# Substitutions in a nanobody against a bacterial SCP domain

The starting design is a 120-residue nanobody (VHH) directed at a bacterial SCP domain-containing protein.

Target: MLRLTNEARSVARTCGDTAYPAVPPVMGDGRLDAAADAHAVDMGTRAYFSHTSLDGRSPGDRITAAGYAWRTYGENIAAGYGSPGAVVQGWLASAGHCRNLMNPAFTQLGVGHADVPGSPYGDYWVQNFATPAA

Starting nanobody: EVQLVESGGGLVQAGGSLRLSCAASGFTFSINIVTWYRQAPGKEREWVAAIGSEGYTDYADSVKGRFTISRDNSKNTVYLQMNSLKPEDTAVYYCNVEVPRNLIDIDDYWGQGTQVTVSS

Co-folded model of the target and the binder:
């Protein structure tokens, strides 16, 4: 998912009514991956679909709990997509999600995917974008 | 049109009980988390309790053992039973739901709030 995200960022595009030039690639980060993966697993195992965890944590709270001191962050989530390519295209087709993908203020990315048989949607996908505080 | 309407607030003595309701129209509760928040004057909004579609619940530490969140799908309503109320529970209580429009887009809805006042 990181490679596909950077491929999307390398091309100028319009997200809804906002035009973006090609933007620099984001770097992977293991702490952001941990936060993203844990949220994907939680959504599947506890049967919900939301940016706010069942325990009340925001995406920023989850990133902080994973040891990442952020200056800014953004989150994209999706459910039911069968591949990383399908989910990235789905996010690009949505104005708000596309703006997160193309946001030049973000420098790092964590990615998460959970396949949870028996859950409402089966598959859960998370992108956690961030820029470190220092 | 999605709407959330809270009700059941009021004035109660410390140690008393209230039951709040969050009634939804324009959609049916499904796999969504329904969440209660509260905000006291001059304070930041505080997460209180949440319920998922399969009955999973969680509570802020400050209310565990005293508050119970539940849902009645036949009435499209979520309840917050508040027992052993304390003056520090005084706040406007809001319900919130995130409603998926599809597998990727989520809309965020808030009720107008209901006042709870606990006198000592």
């Amino acid at each position: 998912m990181l490679r596909l995200t950077n491929e999307a960022r390398s091309v100028a595009r319009t997200c809804g009514d906002t035009a973006y030039p090609a933007v620099p690639p984001v770097m992977g980060d293991g702490r952001l991956d941990a936060a993203a993966d844990a949220h994907a697993v939680d959504m599947g195992t506890r049967a919900y679909f939301s940016h706010t965890s069942l325990d009340g944590r925001s995406p920023g709270d989850r990133i902080t709990a994973a040891g990442y001191a952020w200056r800014t962050y953004g989150e994209n989530i999706a459910a039911g997509y069968g591949s990383p390519g399908a989910v990235v295209q789905g996010w690009l087709a949505s104005a708000g999600h596309c703006r997160n993908l193309m946001n030049p203020a973000f420098t790092q990315l964590g990615v998460g995917h959970a396949d949870v048989p028996g859950s409402p949607y089966g598959d859960y996908w998370v992108q956690n974008f961030a820029t470190p505080a220092a | 049109e999605v709407q959330l309407v809270e009700s059941g607030g009021g004035l109660v003595q410390a140690g008393g009980s209230l039951r709040l309701s969050c009634a939804a129209s324009g959609f049916t509760f499904s796999i969504n988390i329904v969440t209660w928040y509260r905000q006291a004057p001059g304070k930041e909004r505080e997460w209180v309790a949440a319920i998922g579609s399969e009955g999973y619940t969680d509570y802020a530490d400050s209310v565990k053992g005293r508050f119970t969140i539940s849902r009645d799908n036949s009435k499209n309503t979520v309840y917050l039973q508040m027992n052993s109320l304390k003056p520090e529970d005084t706040a406007v209580y809001y319900c919130n739901v995130e409603v998926p429009r599809n597998l990727i887009d989520i809309d965020d809805y808030w009720g107008q709030g209901t006042q709870v006042t606990v006198s000592s």

Residues are numbered sequentially along each chain, not by an antibody scheme. The nanobody's CDR2 and framework W47 lie against the target's R46 to G56 stretch, while CDR1 touches Y48, L54, P120 and Y121. CDR3 reaches from target F49 across the I77 to A79 strand to G90, W91, S94 and H97.

All structures and effects on binding are computed estimates, not measurements. Each mutant is compared with the parent sequence, the best design up to that point.

## D105G

What happens with D105G in CDR3?

It is predicted to destabilize the complex. The binder's aspartate hydrogen-bonds to target S94. Glycine has no side chain to do so, and the mutant cannot be placed reliably on the target.

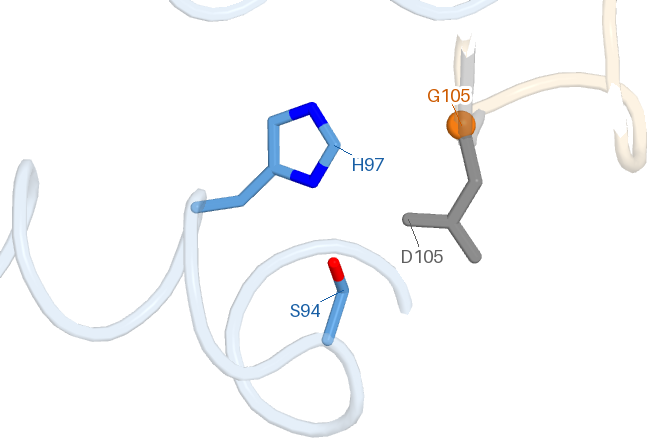
D105G near target S94 and H97, with the old side chain gray, the new one orange and target residues blue. These views use one predicted model apiece and draw its polar contacts as dashes; the text follows the consensus of the predictions, so the two can differ.

## D105R

How does arginine fare in the same place?

D105R is also predicted to be damaging, and its binding mode is uncertain. A long, positive side chain is probably a poor replacement for the short carboxylate that meets target S94.

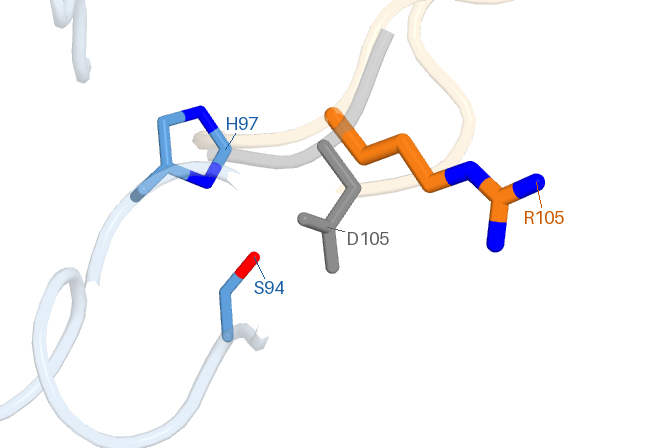
D105R beside target S94 and H97.

## D105S

What about a small polar residue, D105S?

This too is predicted to destabilize the complex. Serine can hydrogen-bond, yet no dependable placement emerges. Together, these mutants suggest that aspartate's charge or geometry matters, and D105 stays.

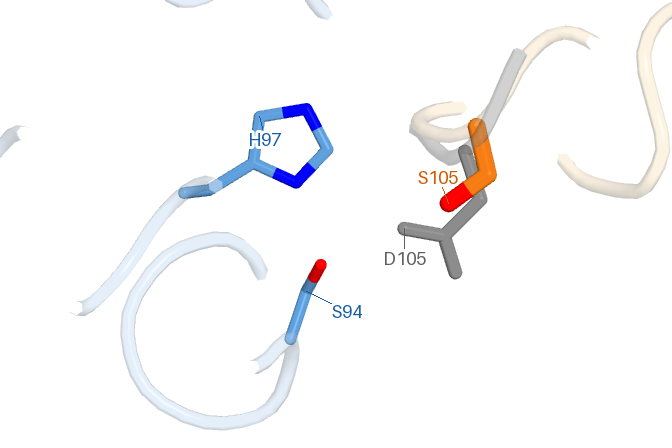
D105S with target S94 and H97.

## P100M

What does P100M do to CDR3?

It is predicted to be highly advantageous. Proline touches target F49, whereas methionine reaches both F49 and Y121, its flexible, nonpolar chain plausibly filling space between the rings. Binder I104 also gains contact with target H97, while binder I31 leaves P120 and Y121. This mutant becomes the parent sequence.

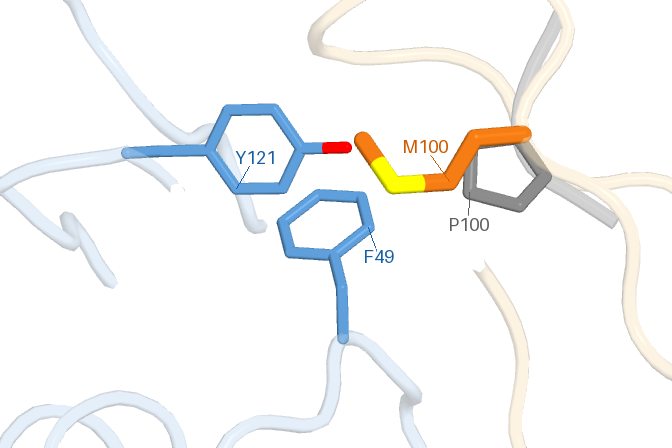
P100M with target F49 and Y121.

## M100R

Can arginine stand in for that methionine?

M100R is predicted to be severely damaging. Methionine's packing against target F49 and Y121 gives way to an uncertain binding mode. Arginine is also long, but its charge probably suits this aromatic patch poorly.

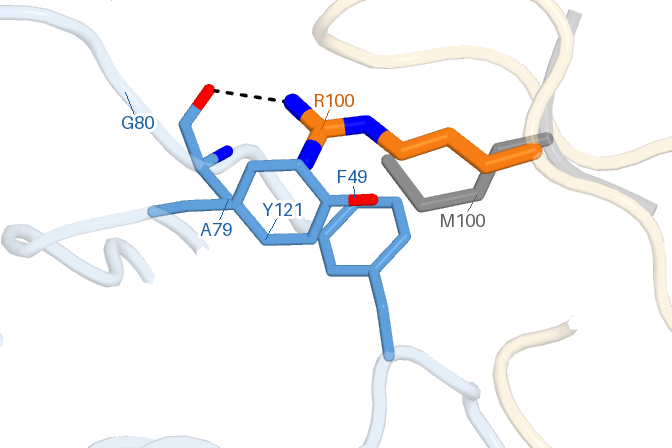
M100R amid target F49, A79, G80 and Y121.

## D58T

What follows from D58T in CDR2?

The substitution is predicted to destabilize the complex greatly. Threonine keeps aspartate's contacts with target L54 and D55 and adds a hydrogen bond to the L54 backbone, but forfeits the salt bridge to R46. Binder I31 also gains contacts with target Y48, P120 and Y121. These gains apparently cannot replace the charge pair.

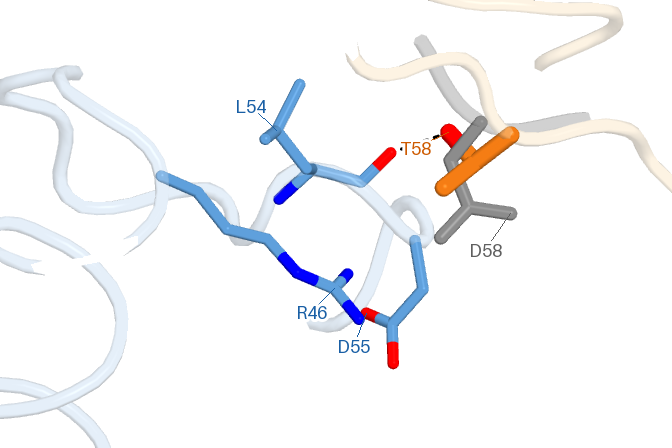
D58T beside target R46, L54 and D55.

## E54R

How does reversing a CDR2 charge with E54R turn out?

It is predicted to stabilize the complex. The binder's glutamate touches only target A47. Arginine keeps that contact, extends to S119 and P120, and hydrogen-bonds to the G118 backbone. Its reach and ability to donate hydrogen bonds seem to suit this loop, and R54 joins the parent sequence.

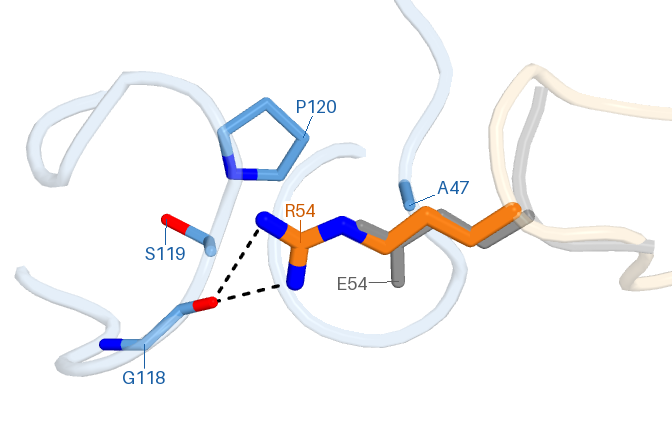
E54R with target A47, G118, S119 and P120.

## I33V

What is the effect of shortening a CDR1 side chain with I33V?

The change is predicted to be very damaging. Valine still touches target Y48 and L54, but binder S53 loses its backbone-to-backbone hydrogen bond with A47, and binder R54 loses contact with S119 and P120. Isoleucine's extra carbon may help seat neighboring CDR2.

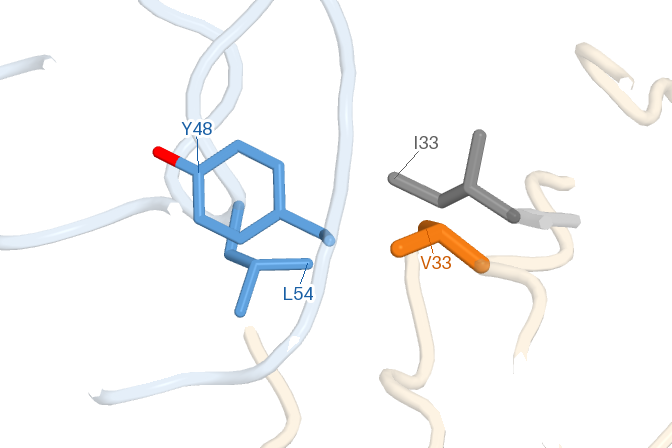
I33V next to target Y48 and L54.

## S53G, R54P and L103E

How do S53G, R54P and L103E act together?

They are predicted to destabilize the complex sharply. Glycine loses serine's hydrogen bonds to target A47 and only grazes it. Proline touches A47 but gives up arginine's hold on G118 to P120. Glutamate keeps leucine's contacts with A79 but loses Y81 and Y121. The blame cannot be assigned to any one substitution.

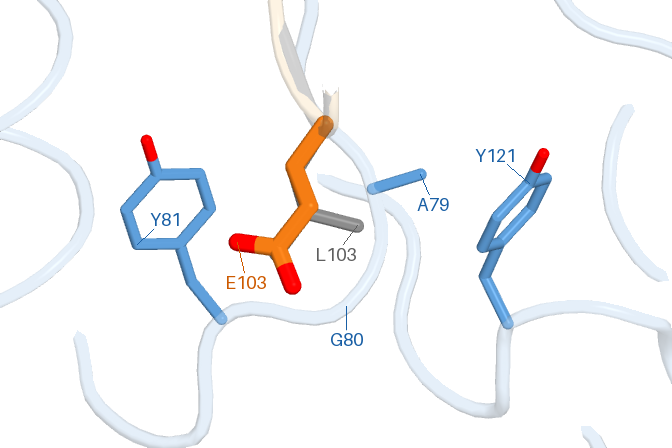
L103E among target A79, G80, Y81 and Y121.

## L103V

What does L103V do on its own?

It is predicted to be damaging. Valine retains the backbone hydrogen bond to target A79 and the contacts with Y81 and Y121, but no longer packs against A79. Its branching close to the backbone may fit less well than leucine's shape.

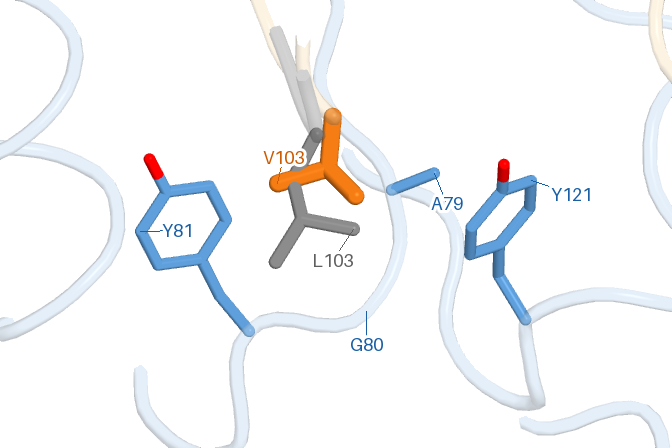
L103V with target A79, G80, Y81 and Y121.

## I31L

Does the choice of isomer matter for I31L in CDR1?

I31L is predicted to destabilize the complex substantially. In the parent sequence, isoleucine has no persistent target contact, and leucine merely brushes target Y121. The contacts do not explain so large an effect.

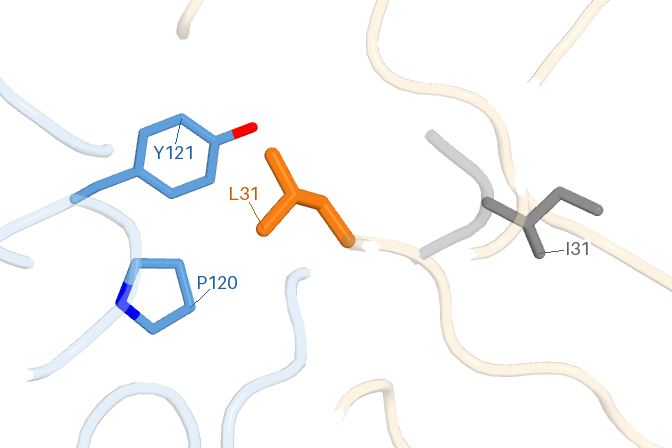
I31L near target P120 and Y121, with the old binder superimposed on the new pose.

## F29S, N32T and Y56F

What comes of combining F29S, N32T and Y56F?

The combination is predicted to be advantageous and becomes the parent sequence. Binder position 29 makes no lasting target contact either way. T32 keeps asparagine's hydrogen bond to the target F49 backbone and adds packing against that residue. F56 rests on target R46 as tyrosine does. The new packing may help, but no mutant isolates it.

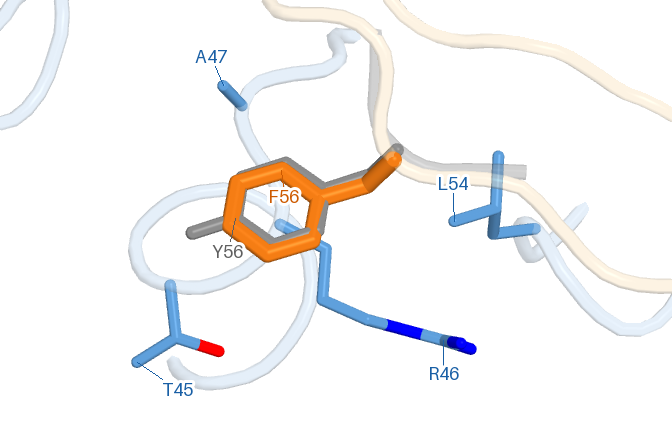
Y56F near target T45, R46, A47 and L54.

## L103P

What does proline do at binder position 103?

L103P is predicted to be tolerated, with no clear gain, so leucine stays. Backbone hydrogen bonding to target A79 survives, but packing against A79, Y81 and Y121 disappears. Binder I104 also loses Y81, and D105 its bond to S94. The contacts leave unexplained why proline fares better than valine.

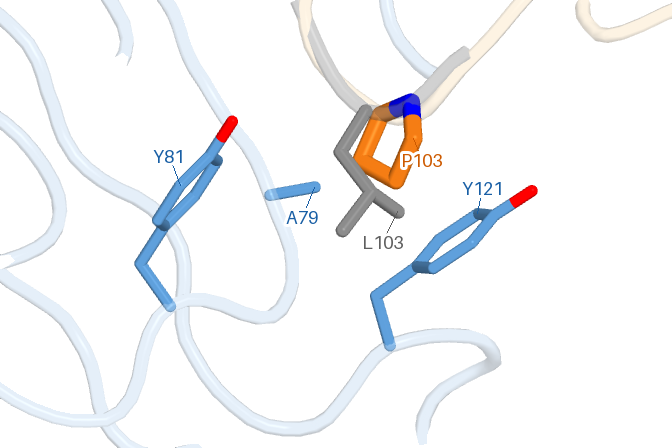
L103P with target A79, Y81 and Y121.

## I104L

How does the complex respond to I104L?

The substitution is predicted to be neutral and is not kept. Leucine retains contact with target A78, Y81 and G90, plus the backbone hydrogen bond to H97. Packing against W91 and H97 is lost, as is binder D105's bond to S94, suggesting some latitude in this pocket.

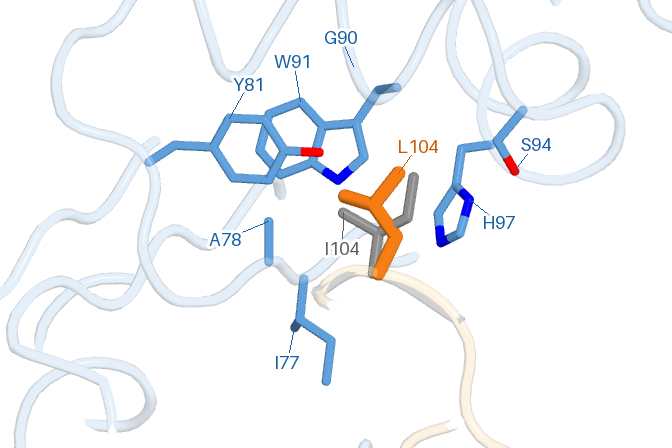
I104L among target A78, Y81, G90, W91 and H97.

## D58S, E98G and M100F

What is the joint effect of D58S, E98G and M100F?

They are predicted to be severely damaging. They replace the binder residues that form the salt bridge to target R46, hydrogen-bond to S50, and pack against F49 and Y121. No reliable placement results. Losing the salt bridge echoes D58T, but the individual effects cannot be separated.

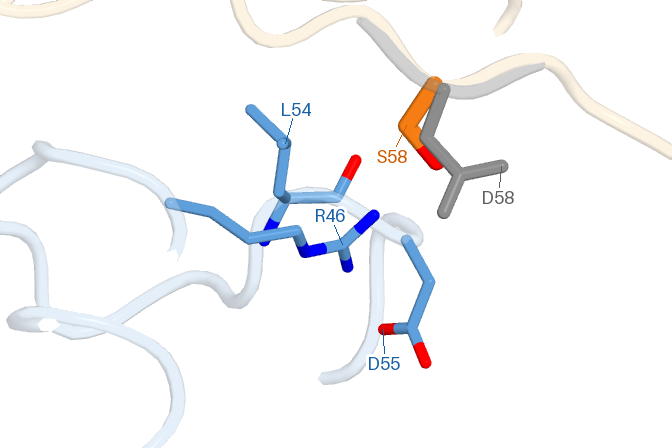
D58S near target R46, L54 and D55, with the mutant superimposed on the earlier design's pose.

## I104T

How does a smaller, polar residue fare in I104T?

It is predicted to be tolerated, leaving the parent sequence unchanged. Threonine still touches target A78, Y81 and W91 and keeps the backbone hydrogen bond to H97, but loses packing against G90 and H97. Binder D105 gains a hydrogen bond to H97, which may compensate.

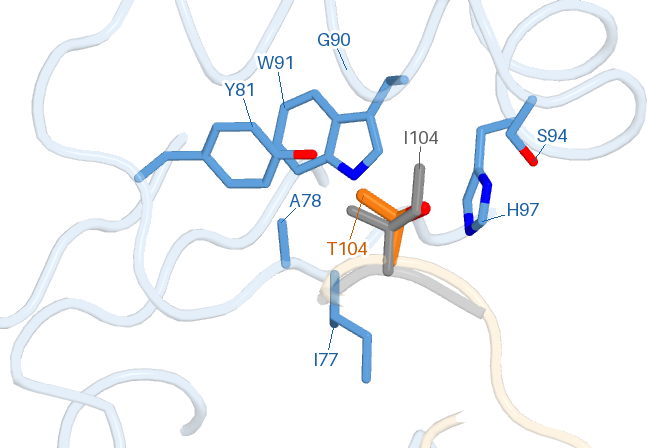
I104T among target A78, Y81, G90, W91 and H97.

## The final design and what the target wants

The best design carries F29S, N32T, E54R, Y56F and P100M. It is predicted to form a much more stable complex than the starting design, with a confidently modelled interface.

Final nanobody: EVQLVESGGGLVQAGGSLRLSCAASGFTSSITIVTWYRQAPGKEREWVAAIGSRGFTDYADSVKGRFTISRDNSKNTVYLQMNSLKPEDTAVYYCNVEVMRNLIDIDDYWGQGTQVTVSS

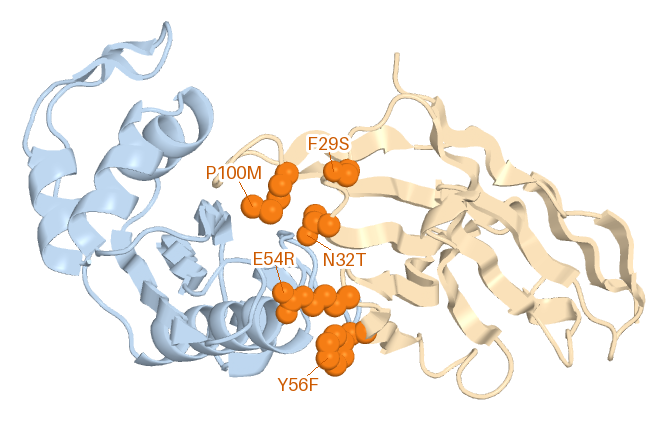
The final complex, with the target pale blue, the binder pale orange and side chains that differ from the start as orange spheres.

The predictions favor a flexible, nonpolar methionine at binder position 100 against target F49 and Y121, and isoleucine at 33 against Y48 and L54. Around this core, they favor D58 paired with target R46, R54 reaching the G118 to P120 loop, and aspartate at 105 near S94, although that hydrogen bond can lapse without evident cost. Binder T32, S53 and E98 supply hydrogen bonds to target F49, A47 and S50, respectively, but none is tested alone.

Binder positions 103 and 104 keep their backbone hydrogen bonds to target A79 and H97 across several side chains, accepting leucine or proline at 103 and isoleucine, leucine or threonine at 104. The predictions argue against arginine at 100, replacing either aspartate, and the seemingly conservative I31L, I33V and L103V.